# Point mutations in a minibinder against a Fusarium Kp4 domain protein

Target sequence: MHFSSSIVLFASTVAGLGINCRGSGLCNLSFGPSIQNIQDQIGNMIADGQGDRFFGDGAQVACTSGDAGSICAFFQSGASGTANDAFHYMQEIIDHGCKLCGSVPTQPGNNVANGQLTVNAVSKPCCEGTCHC

Starting minibinder, 66 residues: QNLEKFSKDELLEMISELDDMMAELEGLPPFFKGKPEMFEKAKKLSKAKIIQIYEKRKAEVDALLA

In silico complex, binder last:
């Protein structure tokens, strides 16, 4: 009697995507090295005493805009945090080697779907130019 | 292969479809919020630049499908 077992599917044990440099194809707009400029604006926010300022899910923290589009840092997938938190998450994305866009998990388990700080293209930035929200 | 025949609007929509496909293949939330408004600013790019963006994303999606 064969146990046809329908297989132990080696379902990919994909715990989801961890830290990554993914984002919209529009992240390849004609910007210079933009992700560092976004972190610098968060640093300016902290230097102005706003390090404990809180940002909810989807709230933009800082942006850089060109003539053809904008990229911004924001919490996503249920995450939130302060400007201090966002600064540290931005450093992780930069240290990972991301140049334009990328994401880092905010929760244990290395899965951006459970919460992330992301840099990605947005249609309506909080402000024009290189700026914090 | 003749991407020059498409308008900028068509190419931007094609990029958006590839973005959605890539997110789905990776198990990620959609990359965009407010998708239609991005086309207005991106239309300032040359068609050649928009084609380069499309080709890069297409290659990435094709690699995931292989």
């Amino acid at each position: 009697m064969h146990f046809s077992s329908s297989i132990v599917l080696f379902a990919s044990t994909v715990a989801g995507l961890g830290i990554n440099c993914r984002g919209s194809g529009l992240c390849n707009l004609s910007f210079g090295p933009s992700i560092q400029n976004i972190q610098d604006q968060i640093g300016n926010m902290i230097a102005d005493g706003q390090g404990d300022r809180f940002f909810g899910d989807g709230a933009q923290v800082a942006c850089t805009s060109g003539d053809a589009g904008s990229i911004c840092a924001f919490f996503q997938s249920g995450a939130s945090g302060t400007a201090n938190d966002a600064f540290h998450y931005m450093q992780e994305i930069i240290d990972h080697g991301c140049k334009l866009c990328g994401s880092v998990p905010t929760q244990p388990g290395n899965n951006v779907a459970n919460g992330q700080l992301t840099v990605n293209a947005v249609s309506k930035p909080c402000c024009e130019g290189t700026c914090h929200c | 292969q003749n991407l020059e025949k498409f308008s900028k609007d068509e190419l931007l929509e094609m990029i958006s479809e590839l973005d959605d496909m890539m997110a789905e293949l990776e198990g990620l939330p959609p990359f965009f919020k407010g998708k239609p408004e991005m086309f207005e600013k991106a239309k300032k790019l040359s068609k050649a630049k928009i084609i380069q963006i499309y080709e890069k994303r297409k290659a990435e999606v094709d690699a995931l499908l292989a």

The target was a killer toxin Kp4 domain-containing protein from the Fusarium fujikuroi species complex, possibly a single domain of it. The site consisted largely of loops, together with a short helix around Gly25 to Asn28 and several strand residues. It included Leu17, the stretch from Arg22 to Ser30, Asp67 to Gly69, and residues between Val112 and Glu128.

All structures and effects on binding were computed, not measured, and may be mistaken. At each step a script made one mutation in the running best, and the variant was compared with that design.

## Step 1: glutamine in place of Arg57

With glutamine in place of Arg57, in the binder's third helix, computed binding went up sharply. The starting design could not be placed on the target with confidence, whereas Gln57 hydrogen-bonded to the backbone of target Gly23 and rested against Gly25. Glycines leave the main chain exposed, and a neutral amide probably fitted there better than a long, charged arginine. The variant became the running best.

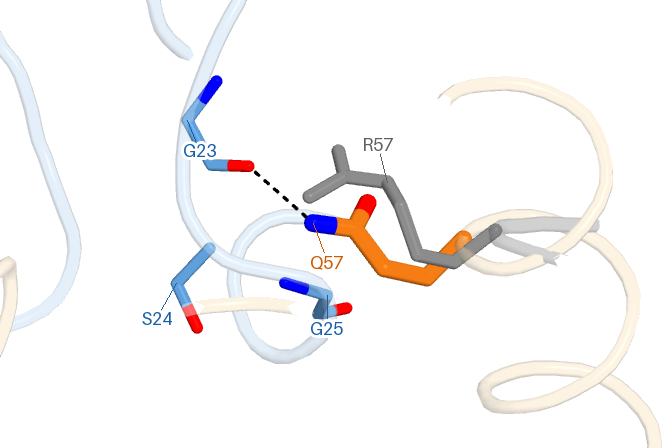
Glutamine (orange) in place of binder Arg57 (gray), with target Gly23, Ser24 and Gly25 (blue). Dashes in these pictures mark polar contacts in a single prediction; the description keeps to bonds found in a majority of the models.

## Step 2: isoleucine in place of Phe39

Isoleucine in place of Phe39, in the second helix, left computed binding about level. The phenylalanine had only grazed target Leu26, and isoleucine made no persistent contact. Gains and losses elsewhere may have cancelled: binder Met38 reached target Val122 and Ser123, for example, while binder Lys41 lost its salt bridge to target Glu128. Phe39 was retained.

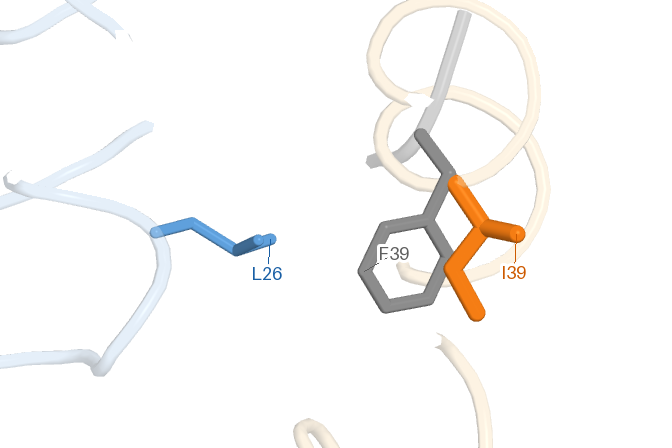
Isoleucine in place of binder Phe39, with target Leu26.

## Step 3: alanine in place of Glu26

The variant with alanine in place of Glu26, in the first helix, came out ahead in the prediction. Glutamate had touched target Leu17 and formed a salt bridge with Arg22. Alanine gave up Arg22 but stayed against Leu17 and added a backbone-to-backbone hydrogen bond with it, perhaps because the smaller side chain let the main chains approach. Binder Leu28 also traded target Leu17 for Gln116. The mutation was carried forward.

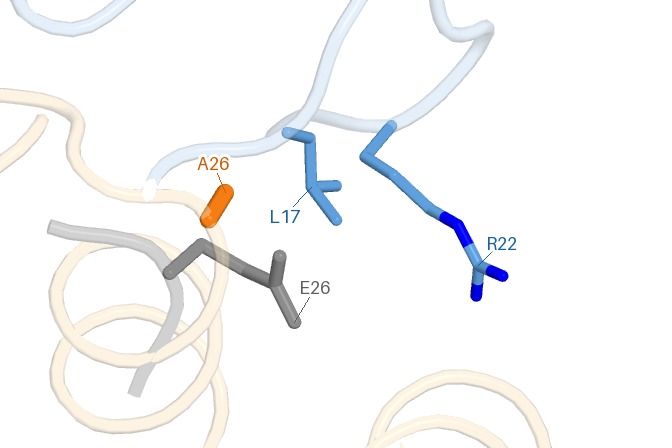
Alanine in place of binder Glu26, with target Leu17 and Arg22.

## Step 4: glutamine in place of Met22

The modelled interaction got weaker with glutamine in place of Met22, in the first helix. Both side chains lay against target Arg22, and glutamine added a hydrogen bond to it. However, binder Ala26 lost its backbone bond and packing with target Leu17, and the new polar contact apparently did not compensate. Met22 stayed.

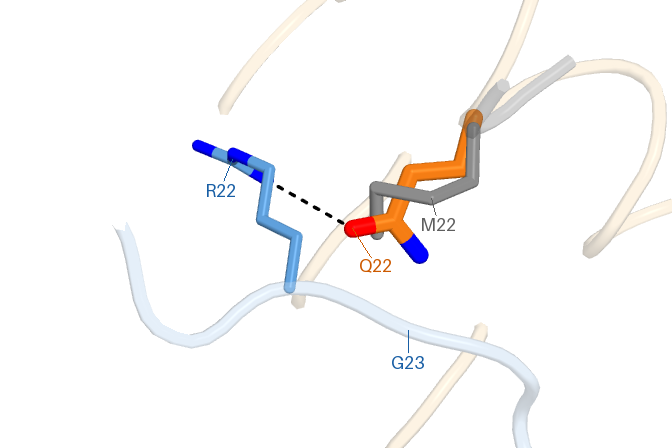
Glutamine in place of binder Met22, with target Arg22 and Gly23.

## Step 5: asparagine in place of Met38

With asparagine in place of Met38, in the second helix, the modelled interface deteriorated greatly. Methionine had spread across target Leu26, Ala121, Val122 and Ser123, whereas asparagine only hydrogen-bonded to Ser123. Binder Ala26 also left target Leu17. A short polar side chain was probably unable to cover this mostly nonpolar patch, and the mutation was dropped.

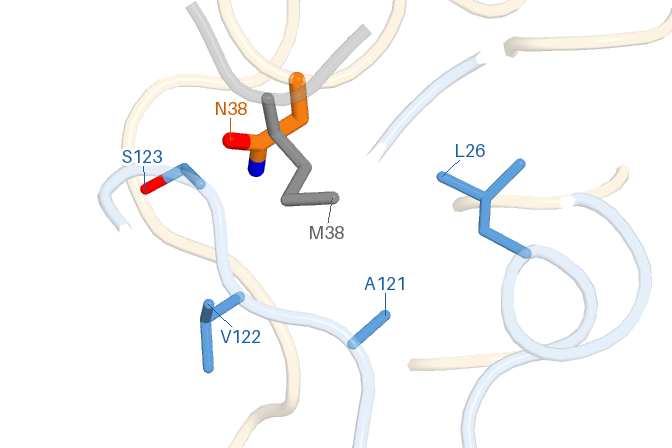
Asparagine in place of binder Met38, with target Leu26, Ala121, Val122 and Ser123.

## Step 6: arginine in place of Lys49

Arginine in place of Lys49, in the third helix, made the modelled interaction stronger. Lysine had merely brushed target Ser30, while arginine hydrogen-bonded to the backbone of Asn28. As both are positive, the gain plausibly came from the reach and hydrogen-bonding geometry of the guanidinium group. Arg49 joined Gln57 and Ala26 in the running best.

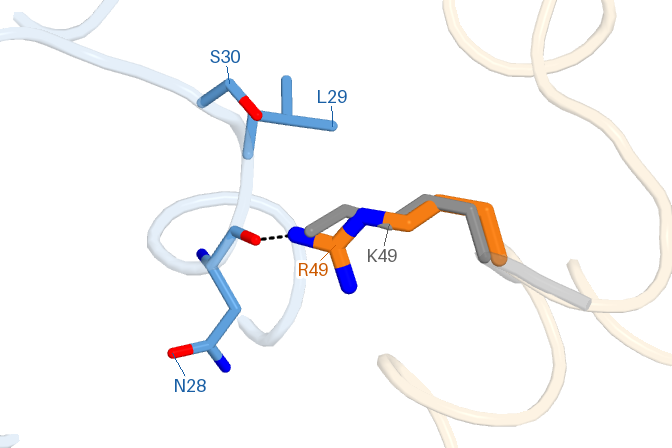
Arginine in place of binder Lys49, with target Asn28, Leu29 and Ser30.

## Step 7: proline in place of Leu25

Computed binding went down steeply with proline in place of Leu25, in the first helix. Leucine had made only marginal contact with target Leu17, and proline made none that lasted. Proline lacks the amide hydrogen used in helical bonding and may have distorted this turn, consistent with the loss of the backbone bond between neighbouring Ala26 and target Leu17. Leu25 was kept.

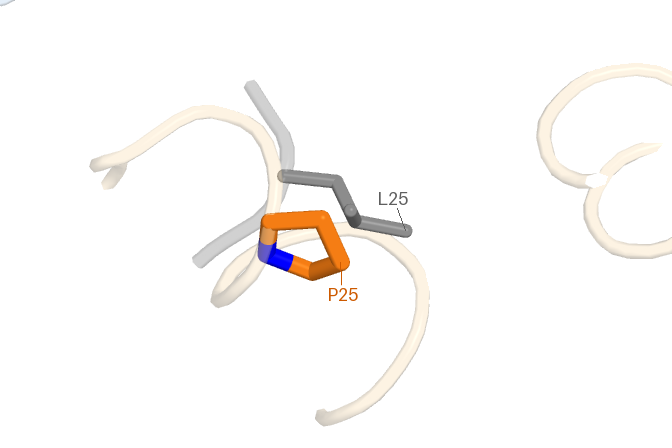
Proline in place of binder Leu25, with no target residue near enough to be drawn.

## Step 8: methionine in place of Gln57

Methionine in place of Gln57, in the third helix, came out far behind in the prediction. Glutamine had bonded to the backbone of target Gly23 and lain against Gly25, but with methionine the binder could no longer be positioned reliably. Methionine is similar in length and has no side-chain hydrogen-bond donor, which suggested that the amide itself mattered. The running best was unchanged.

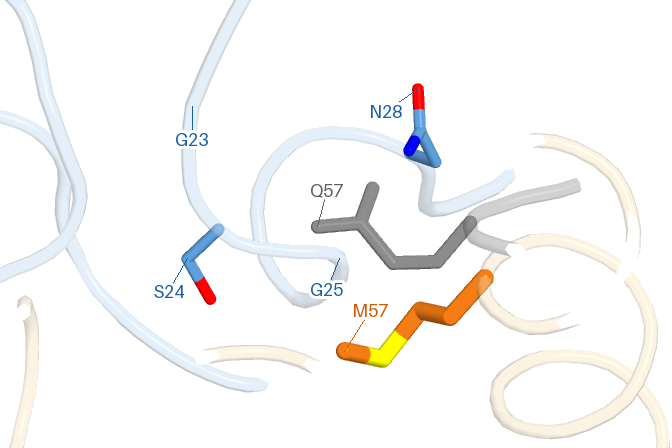
Methionine in place of binder Gln57, with target Gly23, Ser24, Gly25 and Asn28.

## Step 9: leucine in place of Ile53

With leucine in place of Ile53, in the third helix, the modelled interaction got much weaker. Isoleucine had sat against target Gly25, whereas leucine met Asn28 instead, and the salt bridge from binder Lys41 to target Glu128 disappeared. The two side chains are isomers, so branching close to the backbone probably suited the flat glycine surface. Ile53 remained.

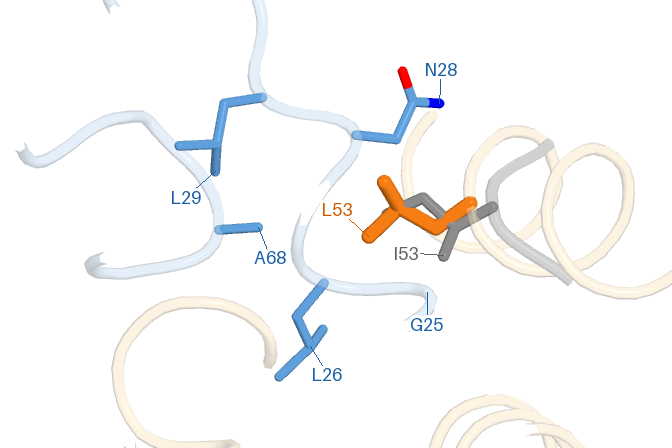
Leucine in place of binder Ile53, with target Gly25, Leu26, Asn28, Leu29 and Ala68.

## Step 10: asparagine in place of Gln57

Asparagine in place of Gln57, in the third helix, sent computed binding far down. It still touched target Gly25 but lacked the hydrogen bond to Gly23. Binder Ala26 and Phe39 also lost their packing with target Leu17 and Leu26, respectively. An amide on a side chain one methylene shorter apparently could not reach its backbone partner, and glutamine was retained.

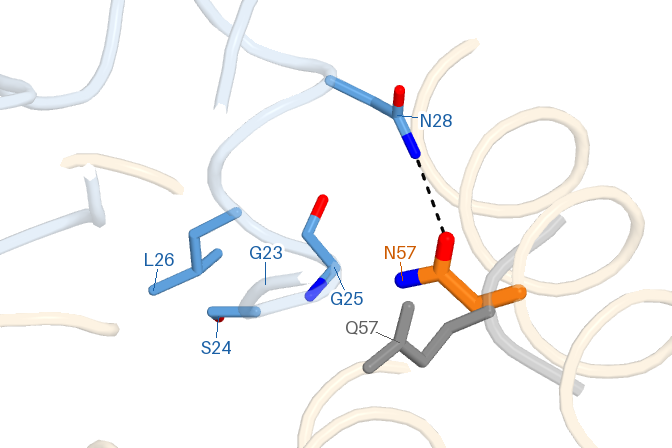
Asparagine in place of binder Gln57, with target Gly23 to Leu26 and Asn28.

## Step 11: methionine in place of Lys41

Methionine in place of Lys41, in the second helix, came out roughly even in the prediction. The salt bridge with target Glu128 gave way to packing against Gly69. Charged pairs compete with water, so this one may have contributed little, or the new packing may have offset its loss. The mutation was not adopted.

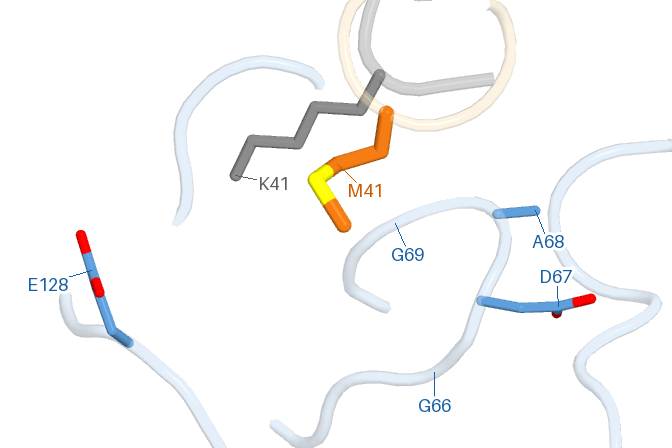
Methionine in place of binder Lys41, with target Gly66 to Gly69 and Glu128.

## Step 12: glutamate in place of Arg49

The modelled interface deteriorated severely with glutamate in place of Arg49, in the third helix. The hydrogen bond to the backbone of target Asn28 vanished, glutamate found no stable partner, and binder Ala26 parted from target Leu17. A carboxylate cannot donate a hydrogen bond to a backbone carbonyl, and the reversed charge may have added to the penalty. Arg49 stayed.

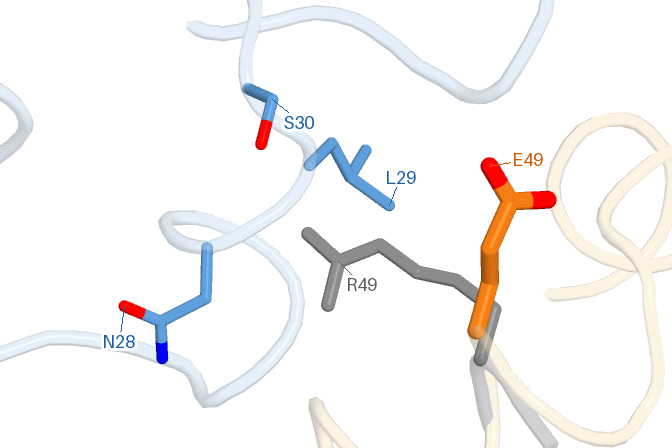
Glutamate in place of binder Arg49, with target Asn28, Leu29 and Ser30.

## Step 13: arginine in place of Leu45

Arginine in place of Leu45, in the loop between the second and third helices, made the modelled interaction far weaker. Arginine preserved leucine's packing with target Leu29 and Ala68, and added contact with Phe31, a hydrogen bond to the Leu29 backbone and a salt bridge with Asp67. Binder Lys41 lost its pairing with target Glu128, but the contacts alone did not explain so large a drop. Burying a charge among nonpolar residues may have been costly. Leu45 was kept.

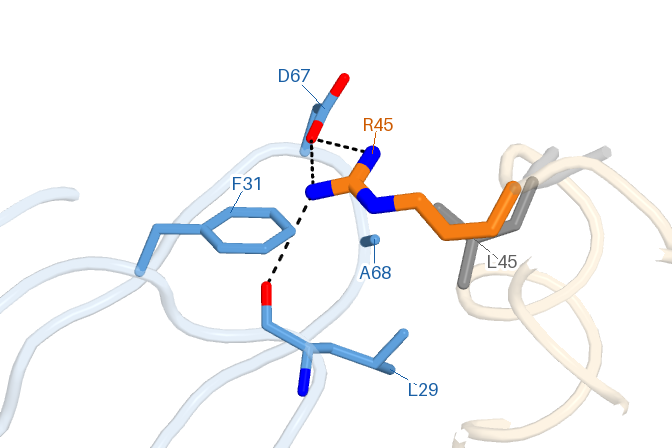
Arginine in place of binder Leu45, with target Leu29, Phe31, Asp67 and Ala68.

## Step 14: glutamine in place of Lys41

Computed binding was essentially unchanged with glutamine in place of Lys41, in the second helix. Like methionine, glutamine exchanged the salt bridge to target Glu128 for contact with Gly69. Charged, nonpolar and neutral polar side chains had thus fared alike, suggesting that the charge was dispensable. The running best kept lysine.

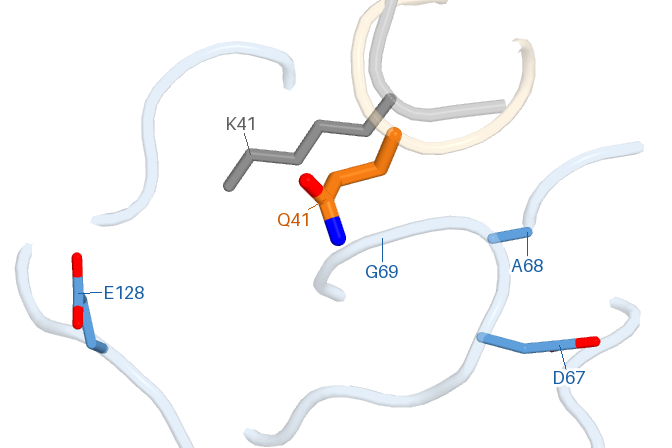
Glutamine in place of binder Lys41, with target Asp67, Ala68, Gly69 and Glu128.

## Step 15: phenylalanine in place of Ala42

The variant with phenylalanine in place of Ala42, in the second helix, fell far behind in the prediction. Alanine had lightly touched target Leu26 and Ala68, while the ring pressed against both and against Leu29. These added contacts did not account for the decline, although the ring may have crowded a space suited to a methyl group. Ala42 remained.

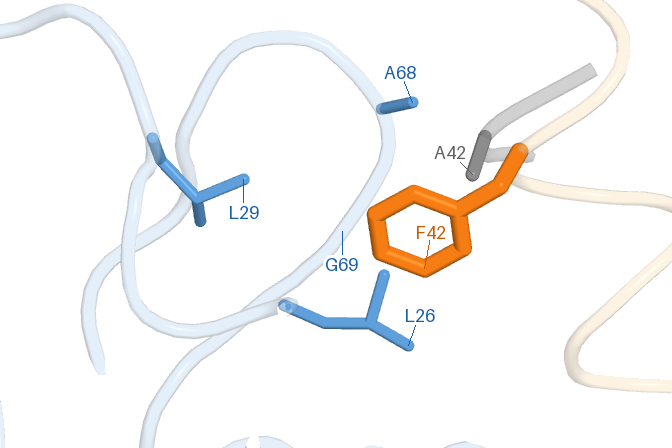
Phenylalanine in place of binder Ala42, with target Leu26, Leu29, Ala68 and Gly69.

## Step 16: leucine in place of Phe39

With leucine in place of Phe39, in the second helix, computed binding went down by a wide margin. In this running best the ring rested on target Leu26, a contact that leucine did not sustain. Binder Ala26 also lost target Leu17, and binder Leu28 shifted from target Gln116 to Leu17. Isoleucine had been tolerated here in an earlier design, where the ring scarcely reached Leu26, so the difference could reflect either that background or side-chain shape. The mutation was discarded.

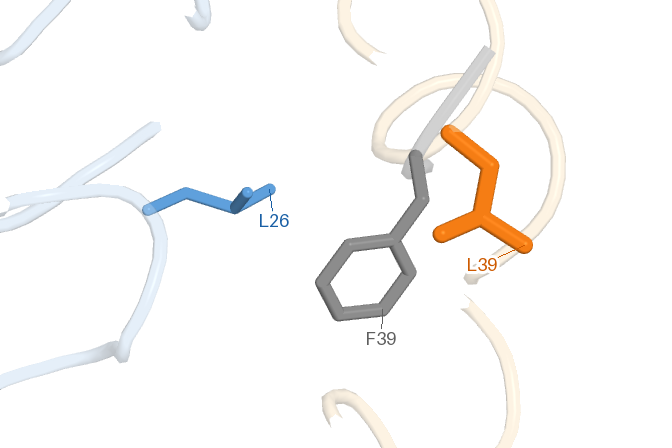
Leucine in place of binder Phe39, with target Leu26.

## The final design

The overall best carried glutamine in place of Arg57, alanine in place of Glu26 and arginine in place of Lys49. It came out far ahead of the start in the prediction, with a confidently modelled interface.

Final sequence: QNLEKFSKDELLEMISELDDMMAELAGLPPFFKGKPEMFEKAKKLSKARIIQIYEKQKAEVDALLA

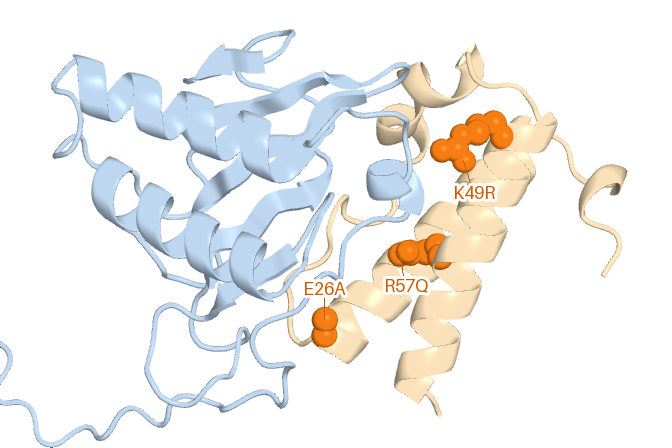
The final complex, with the target in pale blue, the binder in pale orange and the side chains that differ from the start as orange spheres.

## What the predictions favored

The predictions favored hydrogen bonds to the target's backbone, a feature added by every retained mutation. Binder position 57 appeared to need both the amide and the length of glutamine to reach target Gly23. Arginine was preferred at position 49, facing target Asn28, and a small alanine at position 26, where the main chain paired with target Leu17.

Around these bonds, the models favored closely fitted nonpolar side chains on the binder: Ile53 against target Gly25, Met38 by the patch around target Ser123, Phe39 on target Leu26, Leu45 on target Leu29 and Ala68, and Met22 along target Arg22. Position 41 accepted lysine, methionine or glutamine. Binder Asp19, Phe32 and Glu60, among others, also contacted the target but were never varied, so their preferences remained unknown.

The predictions argued against proline at binder position 25, a bulky ring at 42, a negative charge at 49, polar or charged replacements at 22, 38 and 45, and even leucine at 39 or 53. Extra contacts did not ensure stronger computed binding, which seemed to depend more on each side chain's length, shape and polarity.